Designing a minibinder against a DUF4288 protein

The binder covered one face of a helix on the target, a DUF4288 domain-containing protein from Xanthomonadales, together with the loops and stretches of strand on either side. This surface mixed charged side chains with small nonpolar and polar ones.

Target sequence: MTTCQKGISPVGWYVGTYVIRFIELDAVGNDDPQEEFLVWENTIIVSAPDFDEAYRKVVAVAETTTGPYKGGPDGVPVQWVFEGVTELMPIYESLEDWSEIMYEEQESMRLDALRQRVMSLEALKDQLDA

Starting binder, 91 residues: NLEKFDTDEERAAYVKEQAEILIPRLDALLESPALSNFPKGPIEHLKNKLQSVLEADEIDEDDQIYVAAIEVAVKRLERRAERYEEELAAQ

Folding the sequences together gives this model.
Amino acid sequence: MTTCQKGISPVGWYVGTYVIRFIELDAVGNDDPQEEFLVWENTIIVSAPDFDEAYRKVVAVAETTTGPYKGGPDGVPVQWVFEGVTELMPIYESLEDWSEIMYEEQESMRLDALRQRVMSLEALKDQLDA
Amino acid sequence: NLEKFDTDEERAAYVKEQAEILIPRLDALLESPALSNFPKGPIEHLKNKLQSVLEADEIDEDDQIYVAAIEVAVKRLERRAERYEEELAAQ
Repeated sequence: MTTCQKGISPVGWYVGTYVIRFIELDAVGNDDPQEEFLVWENTIIVSAPDFDEAYRKVVAVAETTTGPYKGGPDGVPVQWVFEGVTELMPIYESLEDWSEIMYEEQESMRLDALRQRVMSLEALKDQLDA
Repeated sequence: NLEKFDTDEERAAYVKEQAEILIPRLDALLESPALSNFPKGPIEHLKNKLQSVLEADEIDEDDQIYVAAIEVAVKRLERRAERYEEELAAQ
């Protein structure tokens, strides 16, 4: 009996990321791929017996965010739109302190470009206040 | 993991029972002063989806998954309301 199969989490957990965008329902350009929108990228973990069920759970959670409503003082019809799943990966370690839940190989990049992405503890704390 | 069922009838009964449990919780959230700054539309939308589940003739596995996801959304809103009440009590 193997403890790991391709695409199957040996611990029964998956990490997934979905993206949603905010629209005003009556605005011009909601279907224009060159238009800019407010976007949220949300990462969750789900318990599932296989990759397909993990995907369906991530989609289902994303879809709970998308109901239309009246926003702002003028009651403008708005909603979030689910665009898709951008990451789905088996978790290979038990969910404990120090566990790795996600990894991603990046394309080669210049060292200076990599260092521009690095944040100090103070910079990370400043994001919490933004 | 999702609950497993031997028959479609058992799945439908379970899923509809979960929907019936969740609807009063969503109603309570709609009335909660702790969520007065949260828009009601998204909460009403979730309730409408559960009502559609109760009226459906057939319930499939995707319906089961979606109702479970709604419970996650309900728990998140309940936790948000609890944090607000805790913050008021700490003042």

All structures and outcomes here were computed, and none was checked by experiment. Each round made one or more swaps in the template, meaning the best binder up to that point.

1. The swap p.His45Tyr was predicted to improve binding. In the binder's second helix, His45 had rested against target Gly67. Tyrosine kept that contact, spread onto Thr66 and Pro68 in the same target loop, and formed a hydrogen bond with Thr66. Its longer reach and hydroxyl group probably suited a loop that offered both packing surface and polar partners. This variant became the template.

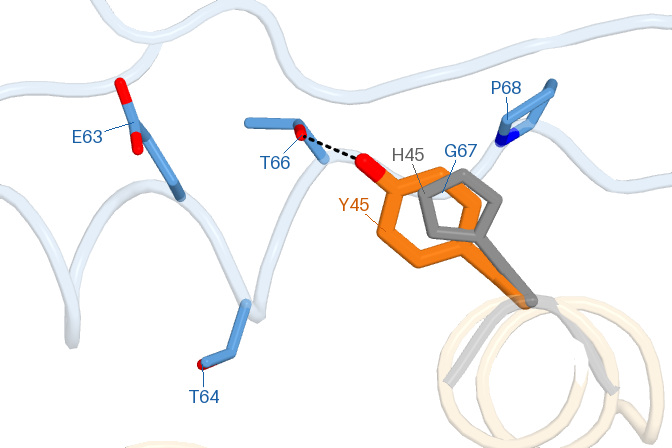
The p.His45Tyr swap beside target Glu63, Thr64, Thr66, Gly67 and Pro68, with the old side chain gray, the new one orange and target residues blue. These views use one predicted model apiece and draw its polar contacts as dashes; the discussion ignores those that don't recur across predictions.

2. With p.Leu46His, predicted affinity fell sharply. Binder Leu46, also in the second helix, had packed against target Thr64, and the variant could not be placed reliably on the target. A flat, polar ring was probably a poor substitute for leucine's branched hydrocarbon. The template kept Leu46.

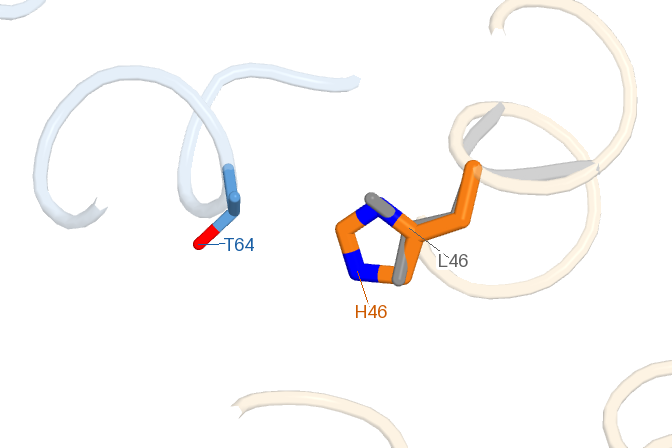
The p.Leu46His swap beside target Thr64.

3. The pair p.Glu61Gln + p.Ala69Gly was expected to reduce affinity greatly. In the binder's third helix, Glu61 had formed a salt bridge with target Arg56, despite lying near the like-charged target Glu53, while Ala69 had sat against target Ala60 and Val61. No dependable complex emerged. Loss of the charge, loss of the methyl group or glycine's tendency to loosen a helix could each have contributed, and neither swap was kept.

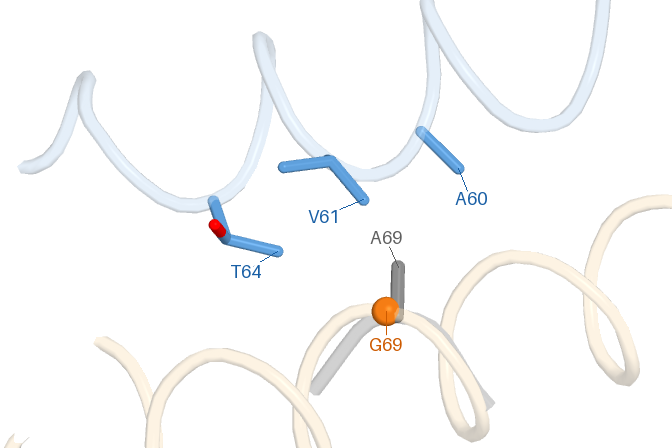
The p.Ala69Gly swap with target Ala60, Val61 and Thr64.

4. The variant p.Pro42Glu + p.Ala73Arg was predicted to bind far worse. Pro42, in the binder's second helix, had lain against target Tyr69, and Ala73, in the third, had only grazed target Thr64. The new binding geometry was uncertain. Glutamate may have forfeited the fit of proline against an aromatic ring, or arginine may have crowded the interface. The template stood.

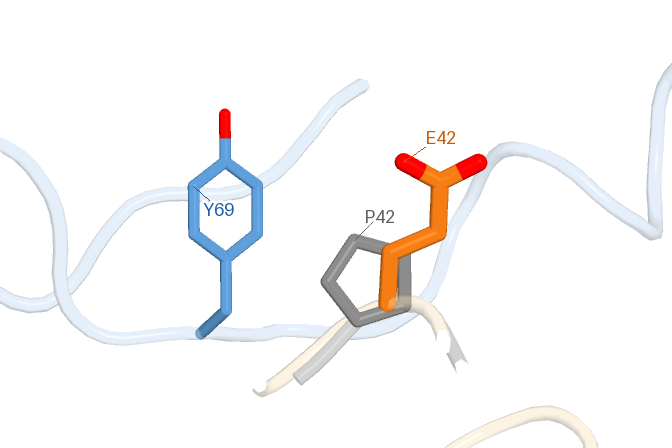
The p.Pro42Glu swap next to target Tyr69.

5. Predicted binding was much reduced by p.Pro42Asn + p.Ala69Leu. These swaps replaced the binder proline facing target Tyr69 and the alanine facing target Ala60 and Val61, leaving no trustworthy model of the complex. Together with round 3, this hinted that position 69 had room for a methyl group and little more, although both rounds included another swap. The pair was discarded.

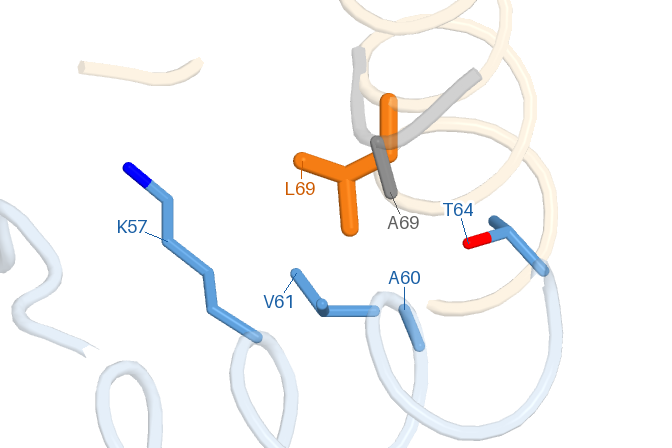
The p.Ala69Leu swap among target Lys57, Ala60, Val61 and Thr64.

6. With p.Asn1Gln + p.Val72Arg, predicted affinity rose. At the binder's N-terminus, Asn1 had been hydrogen-bonded to target Ser47, whereas glutamine lay along target Ser47, Ala48 and Pro49. In the third helix, Val72 had made no lasting contact, but arginine reached target Val61, plausibly with the hydrocarbon part of its side chain. Either gain in packing could have explained the result, and both swaps entered the template.

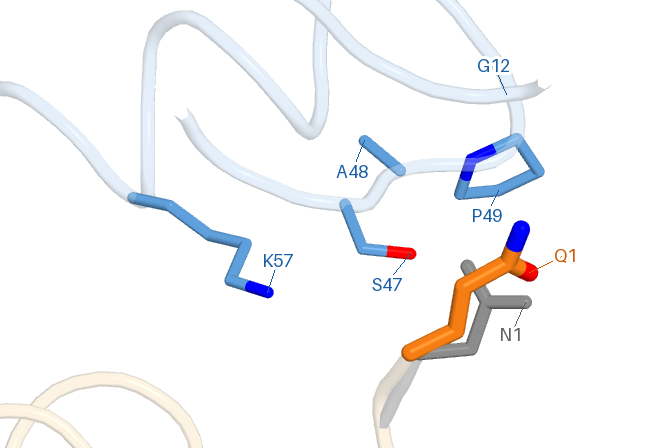
The p.Asn1Gln swap with target Gly12, Ser47, Ala48, Pro49 and Lys57.

7. A binder carrying p.Gly41Trp + p.Ile65Glu was predicted to bind much worse. Gly41, in its second helix, had only brushed target Pro68 and Tyr69, while Ile65, in the third, had leaned on target Arg56 and Lys57. The variant's placement was unreliable. Tryptophan may have been too bulky, or glutamate, despite its complementary charge, may have lost nonpolar packing along those long basic side chains. Neither was retained.

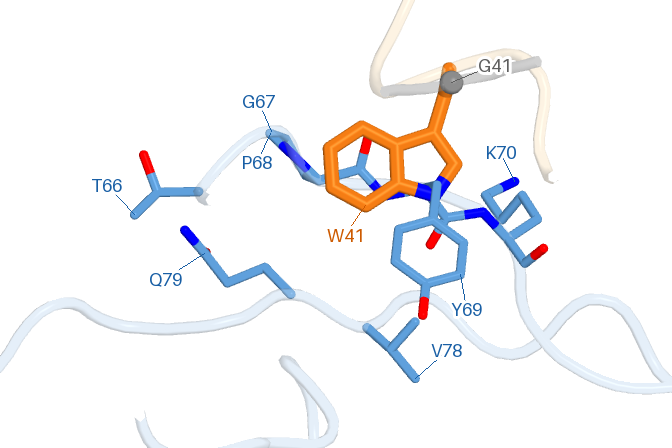
The p.Gly41Trp swap, laid onto the template's pose, with target Thr66 through Lys70, Val78 and Gln79.

8. On its own, p.Tyr45Leu was expected to reduce affinity severely. Leucine lost the hydrogen bond to target Thr66 and the contact with Pro68, and only skimmed Thr66 and Gly67. Since both histidine and leucine fared worse than tyrosine, neither a ring nor hydrophobicity alone seemed sufficient here. Tyr45 stayed.

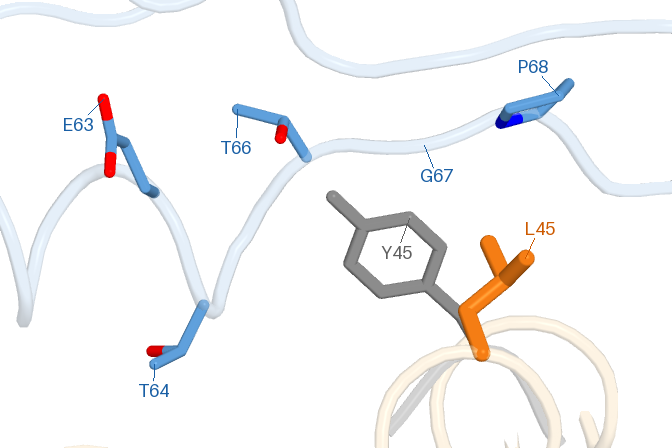
The p.Tyr45Leu swap beside target Glu63, Thr64, Thr66, Gly67 and Pro68.

9. Predicted affinity fell steeply with p.Pro39Thr + p.Pro42Asp. Both binder prolines, Pro39 in a loop and Pro42 in the following helix, had packed against target Tyr69, and neither replacement kept a steady hold on the target. The proline rings probably supplied nonpolar surface for the tyrosine and may also have fixed the local backbone shape. The template was unchanged.

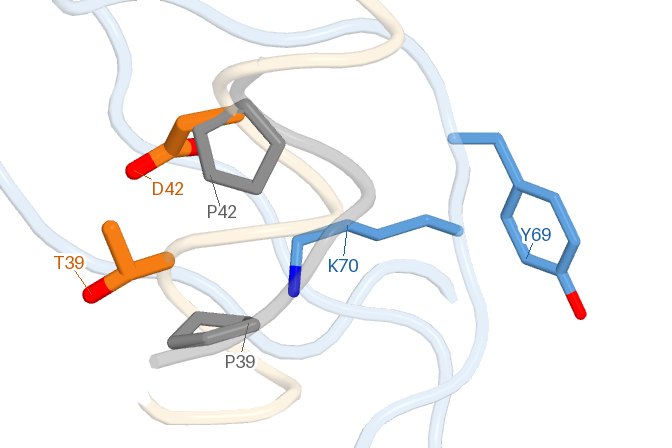
The p.Pro39Thr + p.Pro42Asp swaps near target Tyr69 and Lys70.

10. The combination p.Tyr66Phe + p.Arg80Glu was expected to enhance affinity. In the binder's third helix, Phe66 met target Ala60, Glu63 and Thr64, just as tyrosine had, and position 80 had no persistent target contact before or after. The visible change was at binder Tyr45, which left target Pro68, settled against Thr64 and gained a hydrogen bond to the backbone of Glu63. Removing the hydroxyl at position 66 may have allowed this shift, but neither swap was tested alone. Both were carried forward.

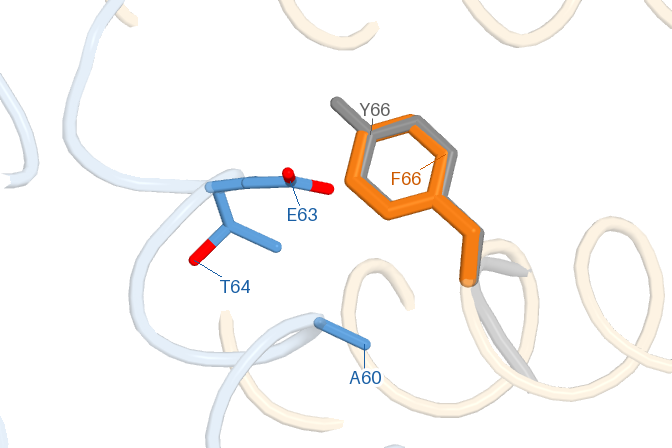
The p.Tyr66Phe swap with target Ala60, Glu63 and Thr64.

11. For p.Asp62Gly + p.Ala73Val, predicted binding was reduced. In the binder's third helix, glycine removed the salt bridge from Asp62 to target Arg56. Valine turned a glancing contact with target Thr64 into packing, while binder Tyr45 lost its own contact with that threonine. The gain apparently did not cover the losses, and the pair was dropped.

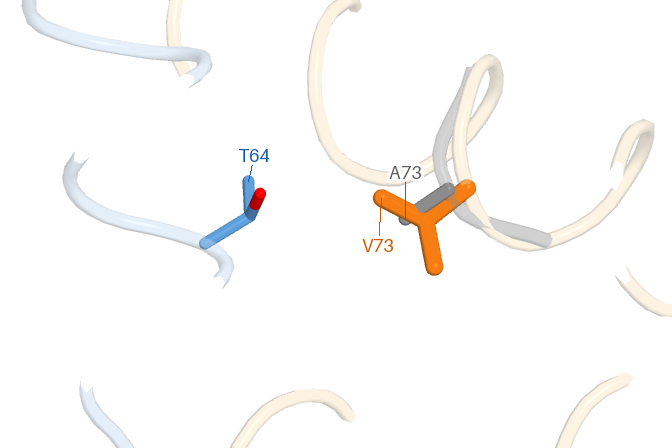
The p.Ala73Val swap next to target Thr64.

12. After p.Leu2Ala + p.Leu46Ile, predicted affinity fell a long way. Leu2, in the binder's N-terminal loop, had rested on target Glu53, and Leu46 on target Thr64. The complex was too uncertain to show new contacts. Alanine may have been too short, or isoleucine's branch near the backbone may have fitted poorly. Both leucines remained in the template.

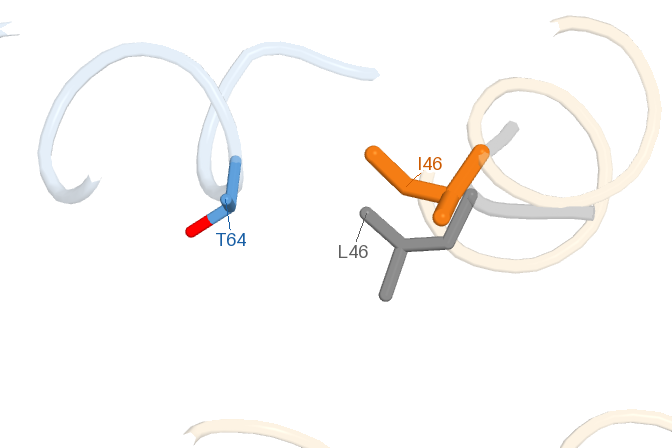
The p.Leu46Ile swap, laid onto the template's pose, beside target Thr64.

13. The design with p.Gly41Phe + p.Asn48Arg was predicted to bind worse. In the binder's second helix, Phe41 merely grazed target Thr64, where glycine had brushed Pro68 and Tyr69, and position 48 still made no stable contact. Binder Pro42 gained target Thr65 and Gly67, but binder Pro39 left target Tyr69. Binder Tyr45 regained target Pro68 while losing Thr64 and the hydrogen bond to Glu63. This suggested a shift into a less favorable seating, and the variant was set aside.

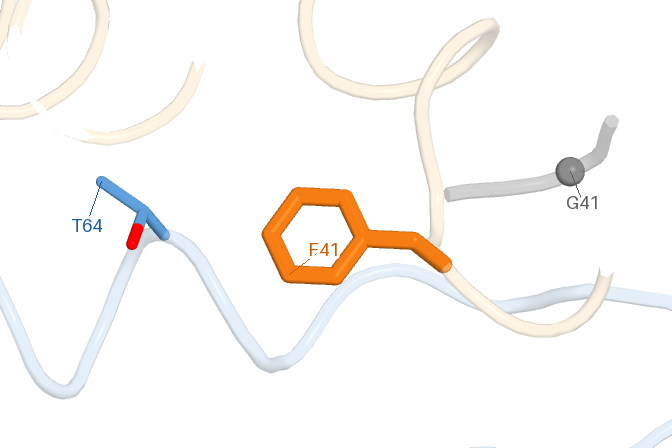
The p.Gly41Phe swap near target Thr64, with the old binder laid onto the new pose.

14. Tried again in the updated template, p.Leu46His left predicted binding greatly reduced. As in round 2, replacing the leucine against target Thr64 gave no credible bound arrangement. The swaps adopted since then had evidently not made histidine tolerable, and Leu46 was kept.

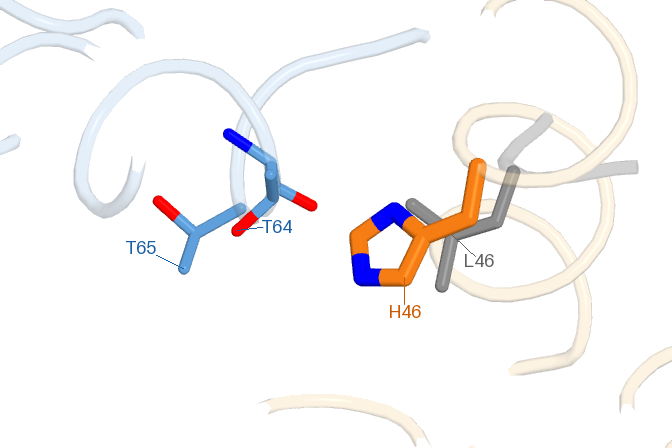
The p.Leu46His swap with target Thr64 and Thr65.

15. Together, p.Pro39Phe + p.Pro42Ile were expected to reduce affinity drastically. Both binder prolines facing target Tyr69 were replaced, and the binder's position could no longer be modelled with confidence. Hydrophobic replacements thus fared poorly, like the polar ones of round 9, suggesting a need for proline's compact shape or rigidity. The template held.

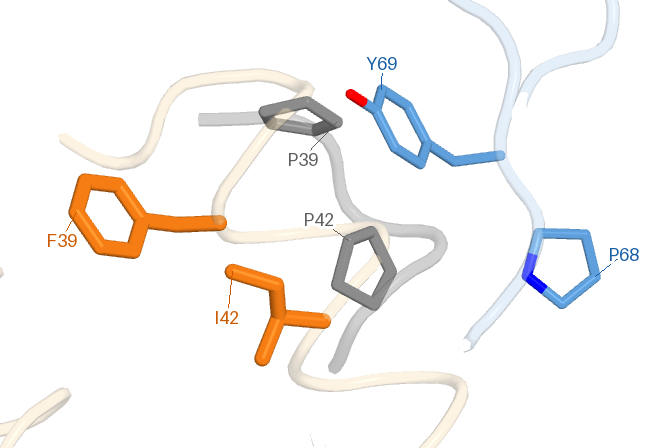
The p.Pro39Phe + p.Pro42Ile swaps, laid onto the template's pose, with target Pro68 and Tyr69.

16. With p.Gln1Leu + p.Gly41Asn, the binder was predicted to bind far worse. Leu1 made a backbone hydrogen bond with target Ser47 and kept Ala48, but lost glutamine's packing on Ser47 and Pro49. Binder Asn41 rested against target Tyr69, which glycine had hardly reached. These modest changes did not explain so large a drop. Neither swap was adopted.

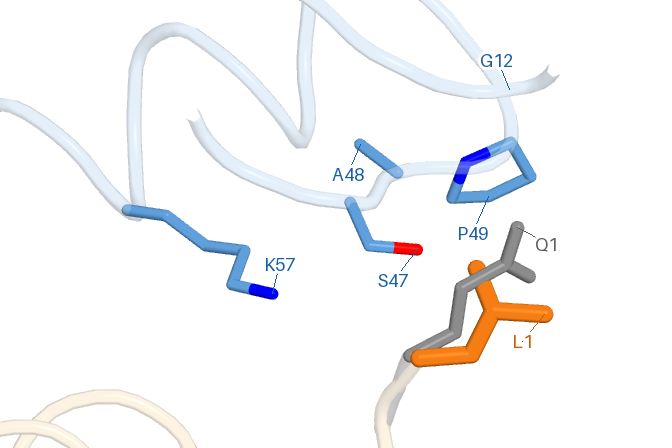
The p.Gln1Leu swap with target Gly12, Ser47, Ala48, Pro49 and Lys57.

The best design came from round 10 and carried p.Asn1Gln + p.His45Tyr + p.Tyr66Phe + p.Val72Arg + p.Arg80Glu. It was predicted to bind far better than the starting binder, and its interface was modelled with confidence.

Final sequence: QLEKFDTDEERAAYVKEQAEILIPRLDALLESPALSNFPKGPIEYLKNKLQSVLEADEIDEDDQIFVAAIERAVKRLEREAERYEEELAAQ

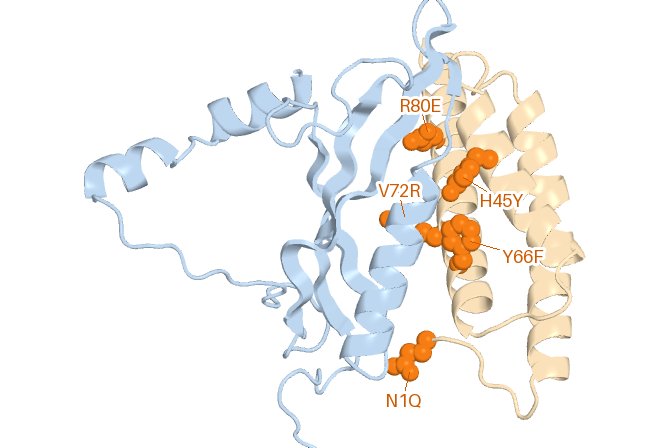
The whole final complex, with the target pale blue, the binder pale orange and side chains that differ from the start as orange spheres.

The predictions favored tyrosine at binder position 45, where it both packed and hydrogen-bonded at the junction of the target's helix and loop, and leucine over histidine at position 46, against target Thr64. Only these preferences were isolated by single swaps.

Paired swaps supported binder prolines at 39 and 42 against target Tyr69, acidic residues at 61 and 62 for target Arg56, nonpolar isoleucine at 65 along target Arg56 and Lys57, and a small alanine at 69 over target Ala60 and Val61. Binder Phe66 supplied an aromatic face against the target helix, while Gln1, Leu2 and Arg72 extended the packing. The predictions argued against replacing the prolines, removing the salt bridges or putting glycine into the third helix. Larger side chains at 41 and 73 also appeared only in variants with lower predicted affinity, even when they added target contacts.